Mutational analysis of a minibinder against an HTH merR-type domain-containing protein

The target was a bacterial HTH merR-type domain-containing protein.

Target sequence: MNIKEVSQKYDLSIDTLRYYERIGLLPKVNRMKNGYRDYSEYDENWVFYIKSMRSAGISVETLIEYVTLFQQGAETIPARKELLLDQREDLALRISDMQNVLARLDKKIEGYEERVLKYEANELDG

Starting minibinder sequence: NLSPEELSKLLDFAIAVYLTKMPPSELHATIKAFVAEDEEKAEKAVSKIADEIIKKFGLSPSVRDQIKEKLREDFRELAEDSEKYEDDDEESQ

Computed backbone of the complex, before any changes:
């Protein structure tokens, strides 16, 4: 699969895919005889993994640190686990914040029509 | 205190984090400035990015030139890659 096809399939710009490869966030991609990138299934799985982790709210900082440690080999597994646990904690906080926003919206919706009708009635009478 | 090697690795990390968060359109425009060899636009972009990195990561202004040179290296290689393989970028490719 060429870089244009990967860009369209995973909704990442071509410049982003090139930059990710340059900084080691993605593994080096094999080249065709003409020098153009030829993404294997392995390469596509990495692109999908990076996109998926970003979508799950893993911070850029954590993701770069994690991939850097991953590339250093198995002796970094404890450090990688610690990064994932930190990211889990961050995600839990974001979920709590979203639940608080939802609760405030529910409170605003409760009795909304009665409050709005009372306000508009006072405006007309007043 | 950081050795020169440790400082260089810290700057590489800060640059990678910043450019990864950079809007794709700004990344593209900066790469195209390097492809076009528009030295004024390229230098302005590199200077702006370096100053933003220093601010966001609380770095000493003394590392500004080192950050700028690392950014030029990154964008020169991205521009060379883009220019050499631009056919993958075009809608009719």
């Amino acid at each position: 699969m060429n870089i244009k096809e990967v860009s369209q399939k995973y909704d990442l710009s071509i410049d982003t895919l090139r930059y990710y490869e340059r900084i080691g966030l993605l593994p080096k991609v094999n080249r065709m005889k003409n020098g153009y990138r030829d993404y294997s299934e392995y390469d596509e799985n990495w692109v999908f993994y990076i996109k998926s982790m970003r979508s799950a709210g893993i911070s850029v900082e954590t993701l770069i640190e994690y991939v850097t440690l991953f590339q250093q080999g198995a002796e970094t597994i404890p450090a990688r686990k610690e990064l994932l646990l930190d990211q889990r904690e961050d995600l839990a906080l974001r979920i709590s914040d979203m639940q608080n926003v939802l609760a405030r919206l529910d409170k605003k919706i409760e009795g909304y029509e009665e409050r709005v009708l009372k306000y508009e009635a006072n405006e007309l009478d007043g | 205190n950081l050795s020169p090697e440790e400082l260089s690795k810290l700057l590489d990390f800060a640059i990678a984090v910043y450019l990864t968060k950079m809007p794709p359109s700004e990344l593209h425009a900066t790469i195209k400035a390097f492809v076009a060899e528009d030295e004024e636009k390229a230098e302005k972009a590199v200077s702006k990015i370096a100053d933003e990195i220093i601010k966001k990561f609380g770095l000493s202004p003394s590392v500004r030139d080192q950050i700028k040179e690392k950014l030029r290296e990154d964008f020169r290689e991205l521009a060379e890659d883009s220019e050499k393989y631009e056919d993958d970028d075009e809608e009719s490719q």

All structures and effects on binding described here were computed, and none was tested by experiment.

The first variant, K84R, left predicted affinity about the same. Neither lysine nor arginine at this site in binder helix 4 made a lasting contact with the target, and the charge was conserved. The starting design remained the incumbent, the best design so far and the parent of the next variant.

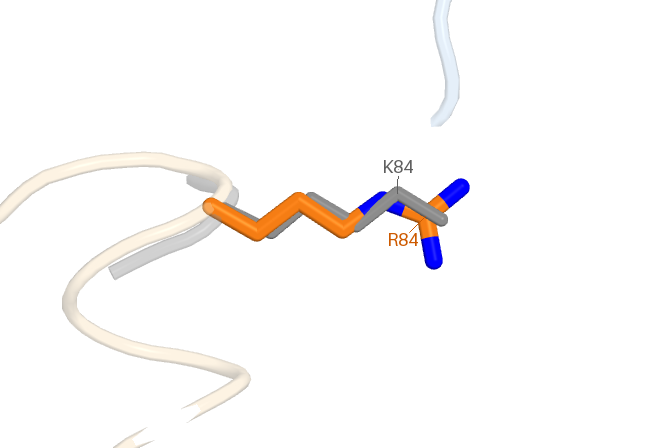
Binder mutation K84R, with the old side chain in gray and the new in orange; target residues, blue in the close-ups, are too distant to appear here. In every panel, a dashed line is a polar contact in that particular model; the text counts only contacts that most of the models share.

E73M, also in helix 4, was computed to be neutral and was not kept. Glutamate and methionine both only grazed target R22, suggesting that this charge contributed little.

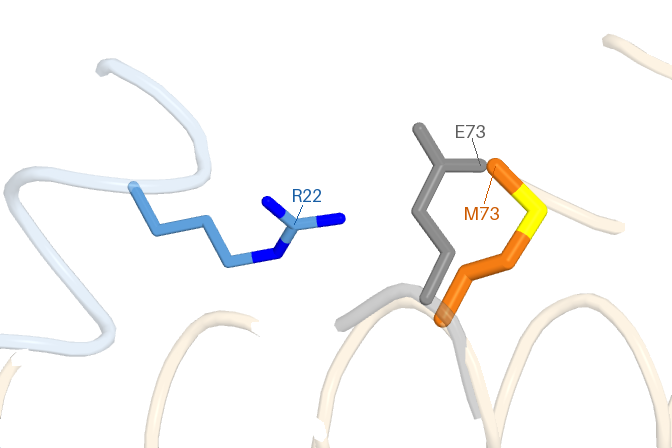
Binder mutation E73M beside target R22.

D88E performed on a par with the incumbent in silico and was set aside. The aspartate in helix 5 had brushed target I3, K4 and I14, whereas the longer glutamate found no stable partner. Binder D74 also stopped packing against target R22, at no evident cost.

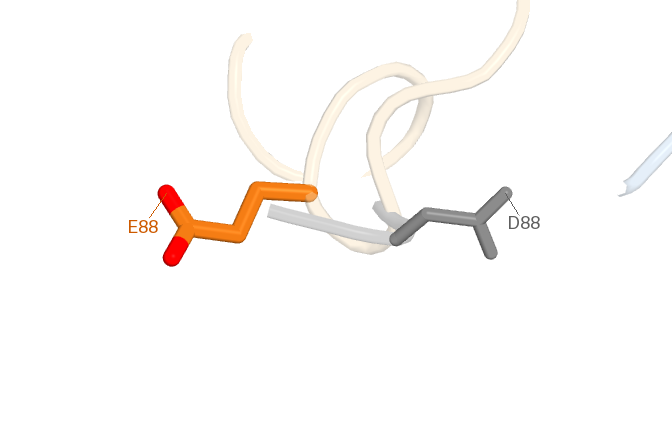
Binder mutation D88E, with the old binder superposed on the new pose.

L27K was predicted to bind far more weakly and was rejected. The leucine in helix 2 had rested against target D15, but the variant could not be placed reliably on the target. Although lysine might seem a natural partner for aspartate, this site probably needed compact nonpolar packing more than an opposite charge.

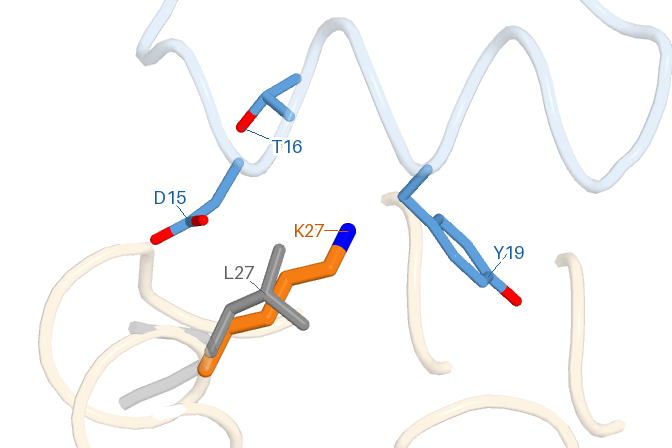
Binder mutation L27K superposed on the earlier pose, with target D15, T16 and Y19.

F13R outperformed the starting design in silico and became the incumbent. The phenylalanine in helix 1 had packed against target E61 and I64, and arginine retained only the contact with E61. Nearby, binder T20 gained packing against target Y19, while binder K21 lost its packing against target V60. A cationic side chain plausibly suited the acidic E61 better than an aromatic ring, although no salt bridge was seen.

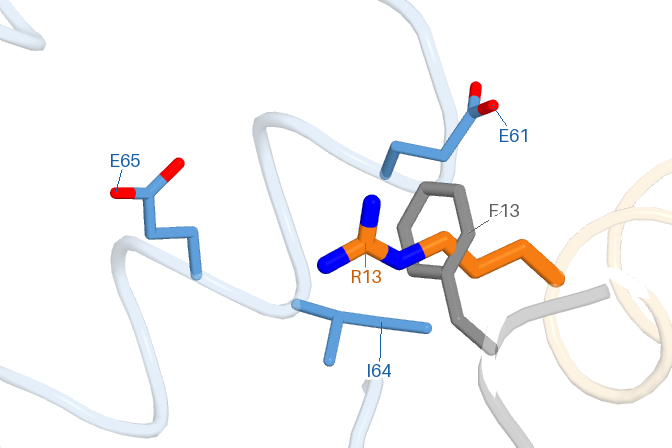
Binder mutation F13R with target E61, I64 and E65.

With L78W, predicted affinity was much lower, so leucine was retained. From helix 4 it had contacted target R18, Y19 and R22 together, and with tryptophan no dependable binding mode emerged. The indole was probably too large for the space among these side chains.

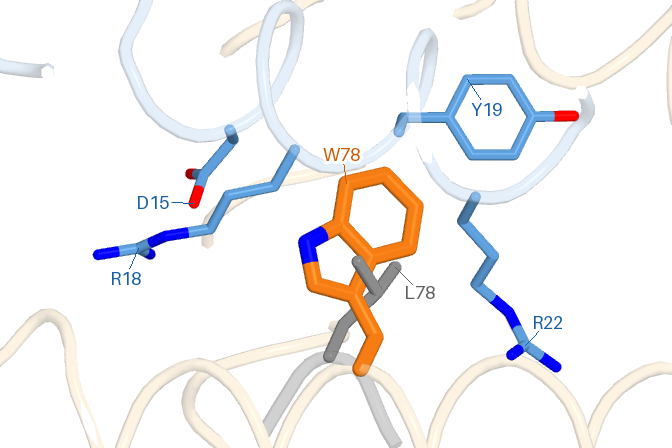
Binder mutation L78W with target D15, R18, Y19 and R22.

S82Y+Y85L was computed to be strongly unfavorable and was discarded. Tyrosine at binder position 82 packed against target R18, which serine had scarcely reached. In the following loop, binder Y85 had lain against target G35 and Y36 and made a backbone hydrogen bond to target R18; leucine contacted R18 and Y36 without that bond. Binder H28 gained packing against target D15, and binder D81 a salt bridge to target R31. The lost hydrogen bond may have mattered, but the contacts did not clearly explain so large a decline, and neither mutation was tested alone.

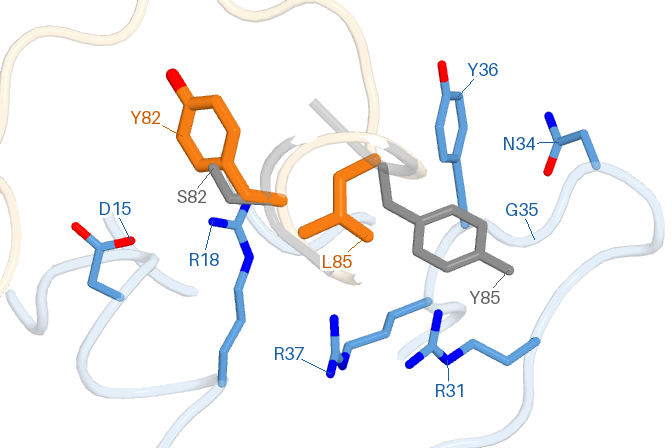
Binder mutations S82Y+Y85L with target residues including R18, R31, G35 and Y36.

A16G+E73H underperformed by a wide margin in silico and was dropped. Alanine in helix 1 had packed against target I23, whereas glycine only skimmed target Y19 and I23. Histidine, like glutamate, stayed at the fringe of target R22, and binder D81 lost its salt bridge to target R18. Since position 73 had tolerated methionine, glycine was the likelier cause, as it removes a methyl group and tends to destabilize helices, but the pairing left this unproven.

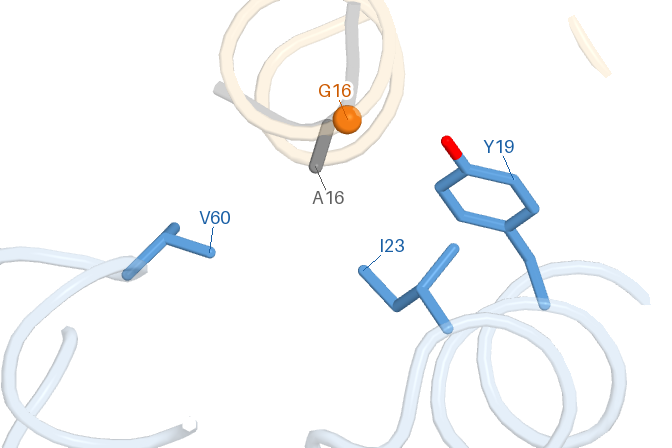
Binder mutation A16G with target Y19, I23 and V60.

Predicted binding was weaker for D81E+Y85D, and the incumbent stood. Binder D81 had packed against target R18 and formed salt bridges with target R18 and R37; glutamate paired instead with target R31 and R37. Aspartate at binder position 85 took up a salt bridge to R18 but gave up the tyrosine's packing and backbone hydrogen bond. Extra negative charge near these arginines apparently did not make up for the contacts it displaced.

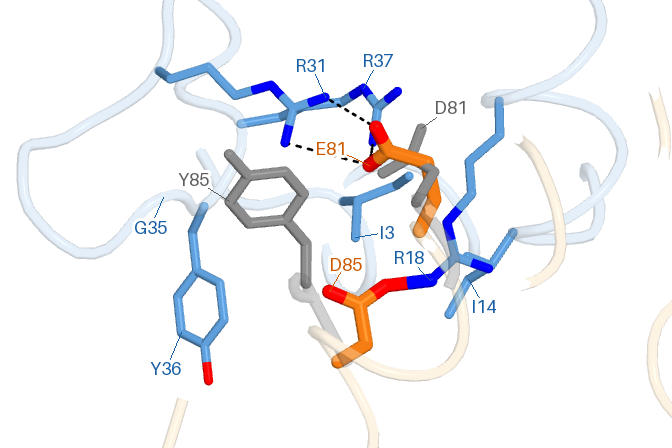
Binder mutations D81E+Y85D with target residues including R18, R31, Y36 and R37.

I31H+E86L had far lower predicted affinity and was not pursued. Binder I31 in helix 2 had packed against target D15, while binder E86 in the loop had no persistent partner. The variant's placement on the target was uncertain. Loss of an aliphatic group beside D15 would echo L27K, although removal of the loop charge could also have contributed.

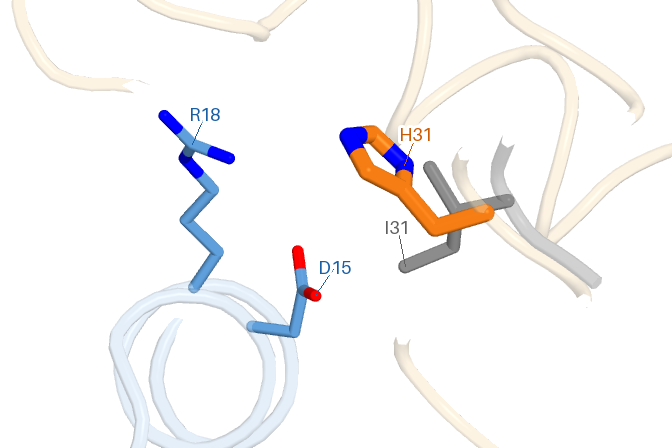
Binder mutation I31H with target D15 and R18.

Y85G+D87T was predicted to bind more tightly and was carried forward with F13R. Glycine gave up the tyrosine's packing and made a backbone hydrogen bond to target Y36 instead of R18. Threonine lay against target I14, whereas the aspartate had lain against Y36. Between them, binder E86 gained packing against target I3 and a salt bridge to target R18, and binder D81 added a bridge to target R31. The flexibility of glycine may have let the loop settle differently, but the gain could be assigned only to the pair.

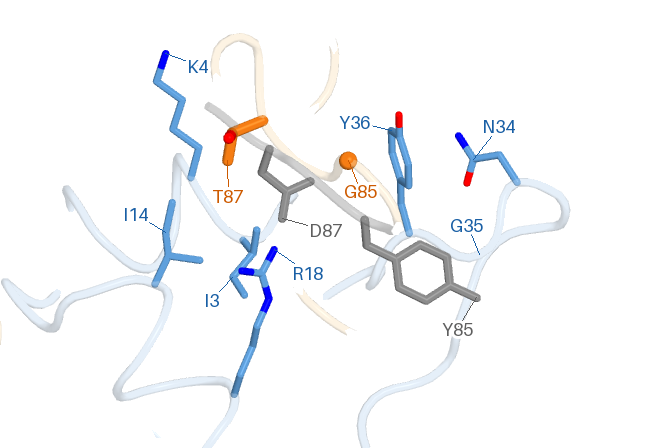
Binder mutations Y85G+D87T with target residues including I3, I14, R18 and Y36.

A16Y+D81Q greatly underperformed the new incumbent in silico and was rejected. Binder A16 had lightly touched target Y19, I23 and V60, and binder D81 had formed salt bridges with target R18, R31 and R37. The variant yielded no trustworthy pose. Crowding by tyrosine, loss of the carboxylate, or both could have been responsible.

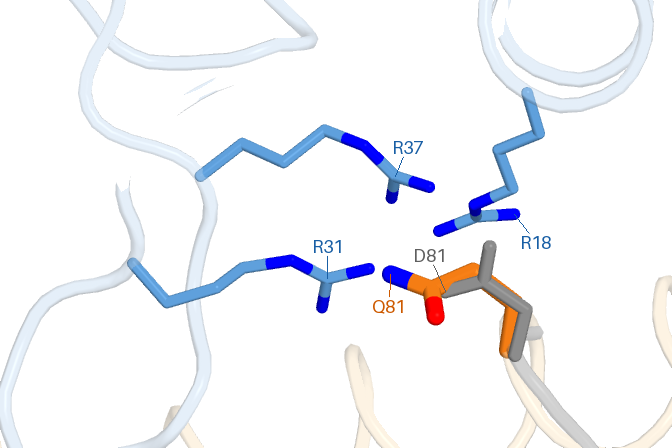
Binder mutation D81Q superposed on the earlier pose, with target R18, R31 and R37.

K21Y, in helix 1, lowered predicted affinity and was not adopted. Lysine had made only glancing contact with target R54, whereas tyrosine packed against target R54 and V60. Binder A16 and L78 also gained packing, against target I23 and R22 respectively. However, binder T20 lost its hydrogen bond to R54, suggesting that the ring disturbed a polar contact worth more than the added packing.

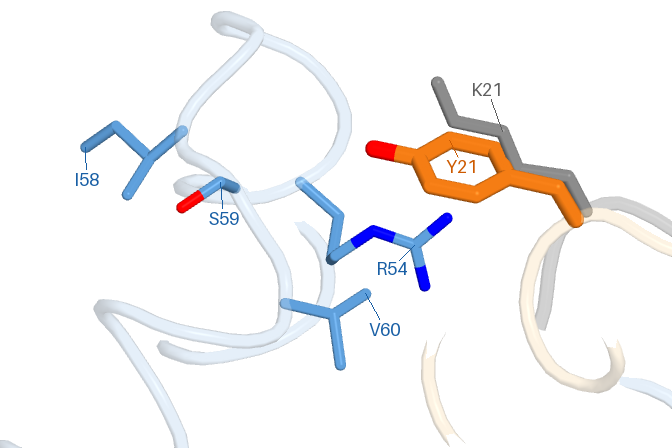
Binder mutation K21Y with target R54, I58, S59 and V60.

E86D made little difference to predicted binding, and glutamate was kept. Aspartate preserved the salt bridges to target R18 and R37, the hydrogen bond to the R37 backbone and the packing against target I3 and R37, but no longer packed against target Y36. The backbone hydrogen bond to Y36 passed from binder G85 to T87, which lost its packing against target I14. Binder D89 gained a salt bridge to target K4, and binder L78 gained packing against target R22. The loop seemed able to accommodate either acid.

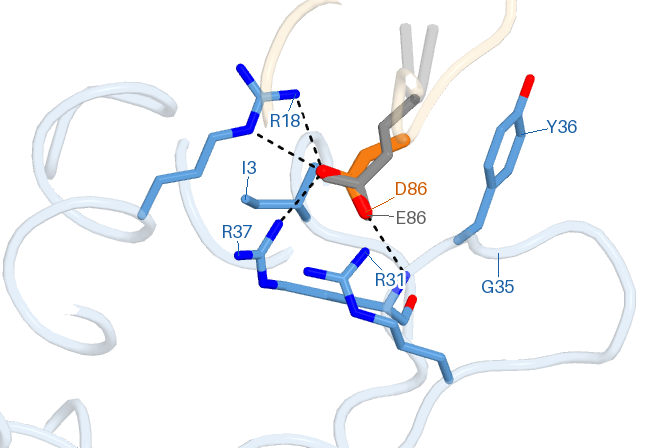
Binder mutation E86D with target residues including I3, R18, Y36 and R37.

V17N was computed to be favorable and joined the incumbent. Valine in helix 1 had lightly contacted target V60 and E61, and asparagine made similarly marginal contacts with target R54 and V60. A polar amide may have suited these partly charged surroundings, but the contacts themselves did not explain the gain.

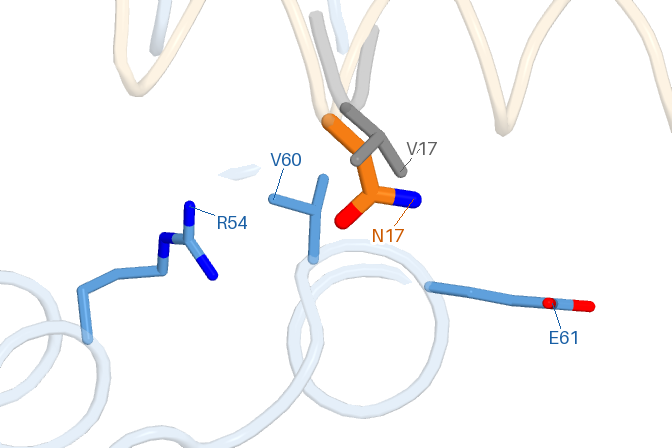
Binder mutation V17N with target R54, V60 and E61.

For D81Y, predicted binding was much weaker, and the aspartate stayed. Its packing against target R18 and its salt bridges to target R18 and R37 gave way to faint contacts with these residues and target R31. Binder E90 also lost its bridge to R18. New packing of binder D74 against target R22 and relief of a like-charge approach between binder K84 and R31 did not compensate. This single mutation supported the inference that the arginine cluster favored a small acidic partner.

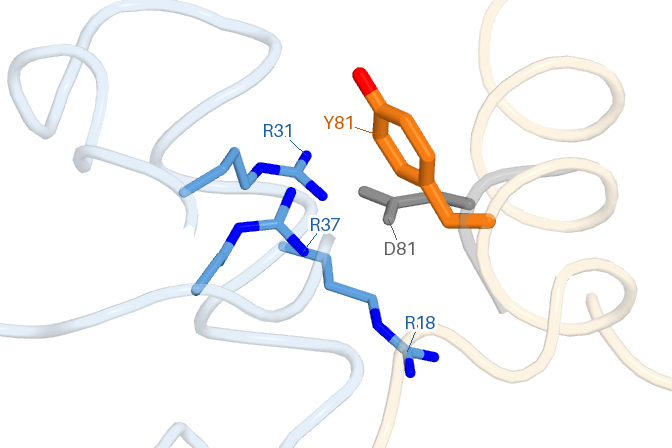
Binder mutation D81Y with target R18, R31 and R37.

T20D left predicted affinity essentially unchanged and did not displace the incumbent. Threonine had packed against target Y19, Y20 and V60 and hydrogen-bonded to target R54. Aspartate lost the Y19 packing but formed a salt bridge with R54 and a hydrogen bond with Y20, while binder N17 gained a hydrogen bond to target E61. The lost packing and the cost of desolvating a carboxylate may have offset these polar gains.

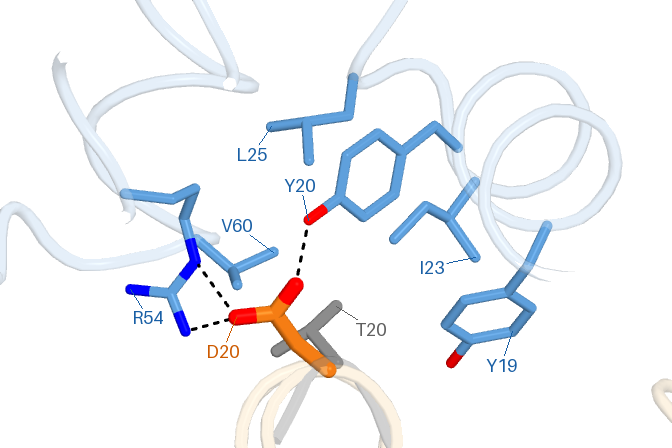
Binder mutation T20D with target residues including Y19, Y20, R54 and V60.

The best design overall was F13R+V17N+Y85G+D87T. It was predicted to bind far more tightly than the starting design, and its interface was modeled with confidence.

Final sequence: NLSPEELSKLLDRAIANYLTKMPPSELHATIKAFVAEDEEKAEKAVSKIADEIIKKFGLSPSVRDQIKEKLREDFRELAEDSEKGETDDEESQ

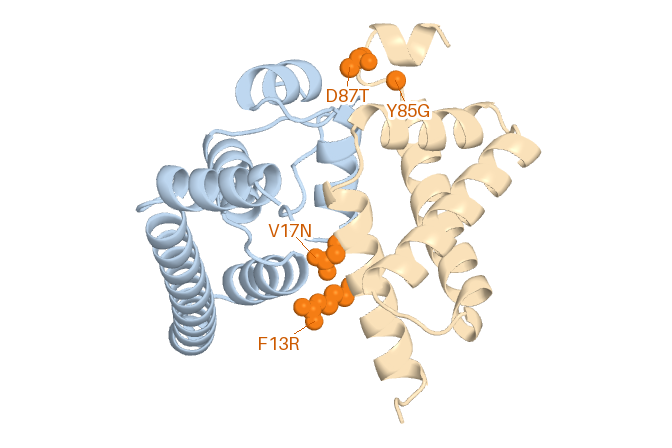
The final complex, with the target in pale blue, the binder in pale orange and the side chains that differ from the start as orange spheres.

Taken together, the predictions favored a binder that set aliphatic side chains against the target helix bearing D15, R18, Y19 and R22, and acids against the target's arginines. Binder L27 and I31 covered target D15, binder L19 met target Y19, and binder L78 lay among target R18, Y19 and R22, while binder H28 hydrogen-bonded to D15. Binder D74 and E77 paired with target R22, and binder D81 and E86 with target R18 and R37. Aspartate fared best at position 81, whereas either acid served at 86. On binder helix 1, the predictions favored arginine at 13 beside target E61, asparagine at 17, and threonine or aspartate at 20 to engage target R54. In the binder loop they favored G85 and T87 together, contacting target Y36 and I14.

The changes to avoid, by the same predictions, were lysine at binder position 27 and large aromatic residues at 21, 78 and 81. Replacing binder A16 or I31 was also disfavored, though only in double mutants. The substitutions tried at peripheral binder positions 73, 84 and 88 offered no advantage, and additional contacts alone were an unreliable guide to higher predicted affinity.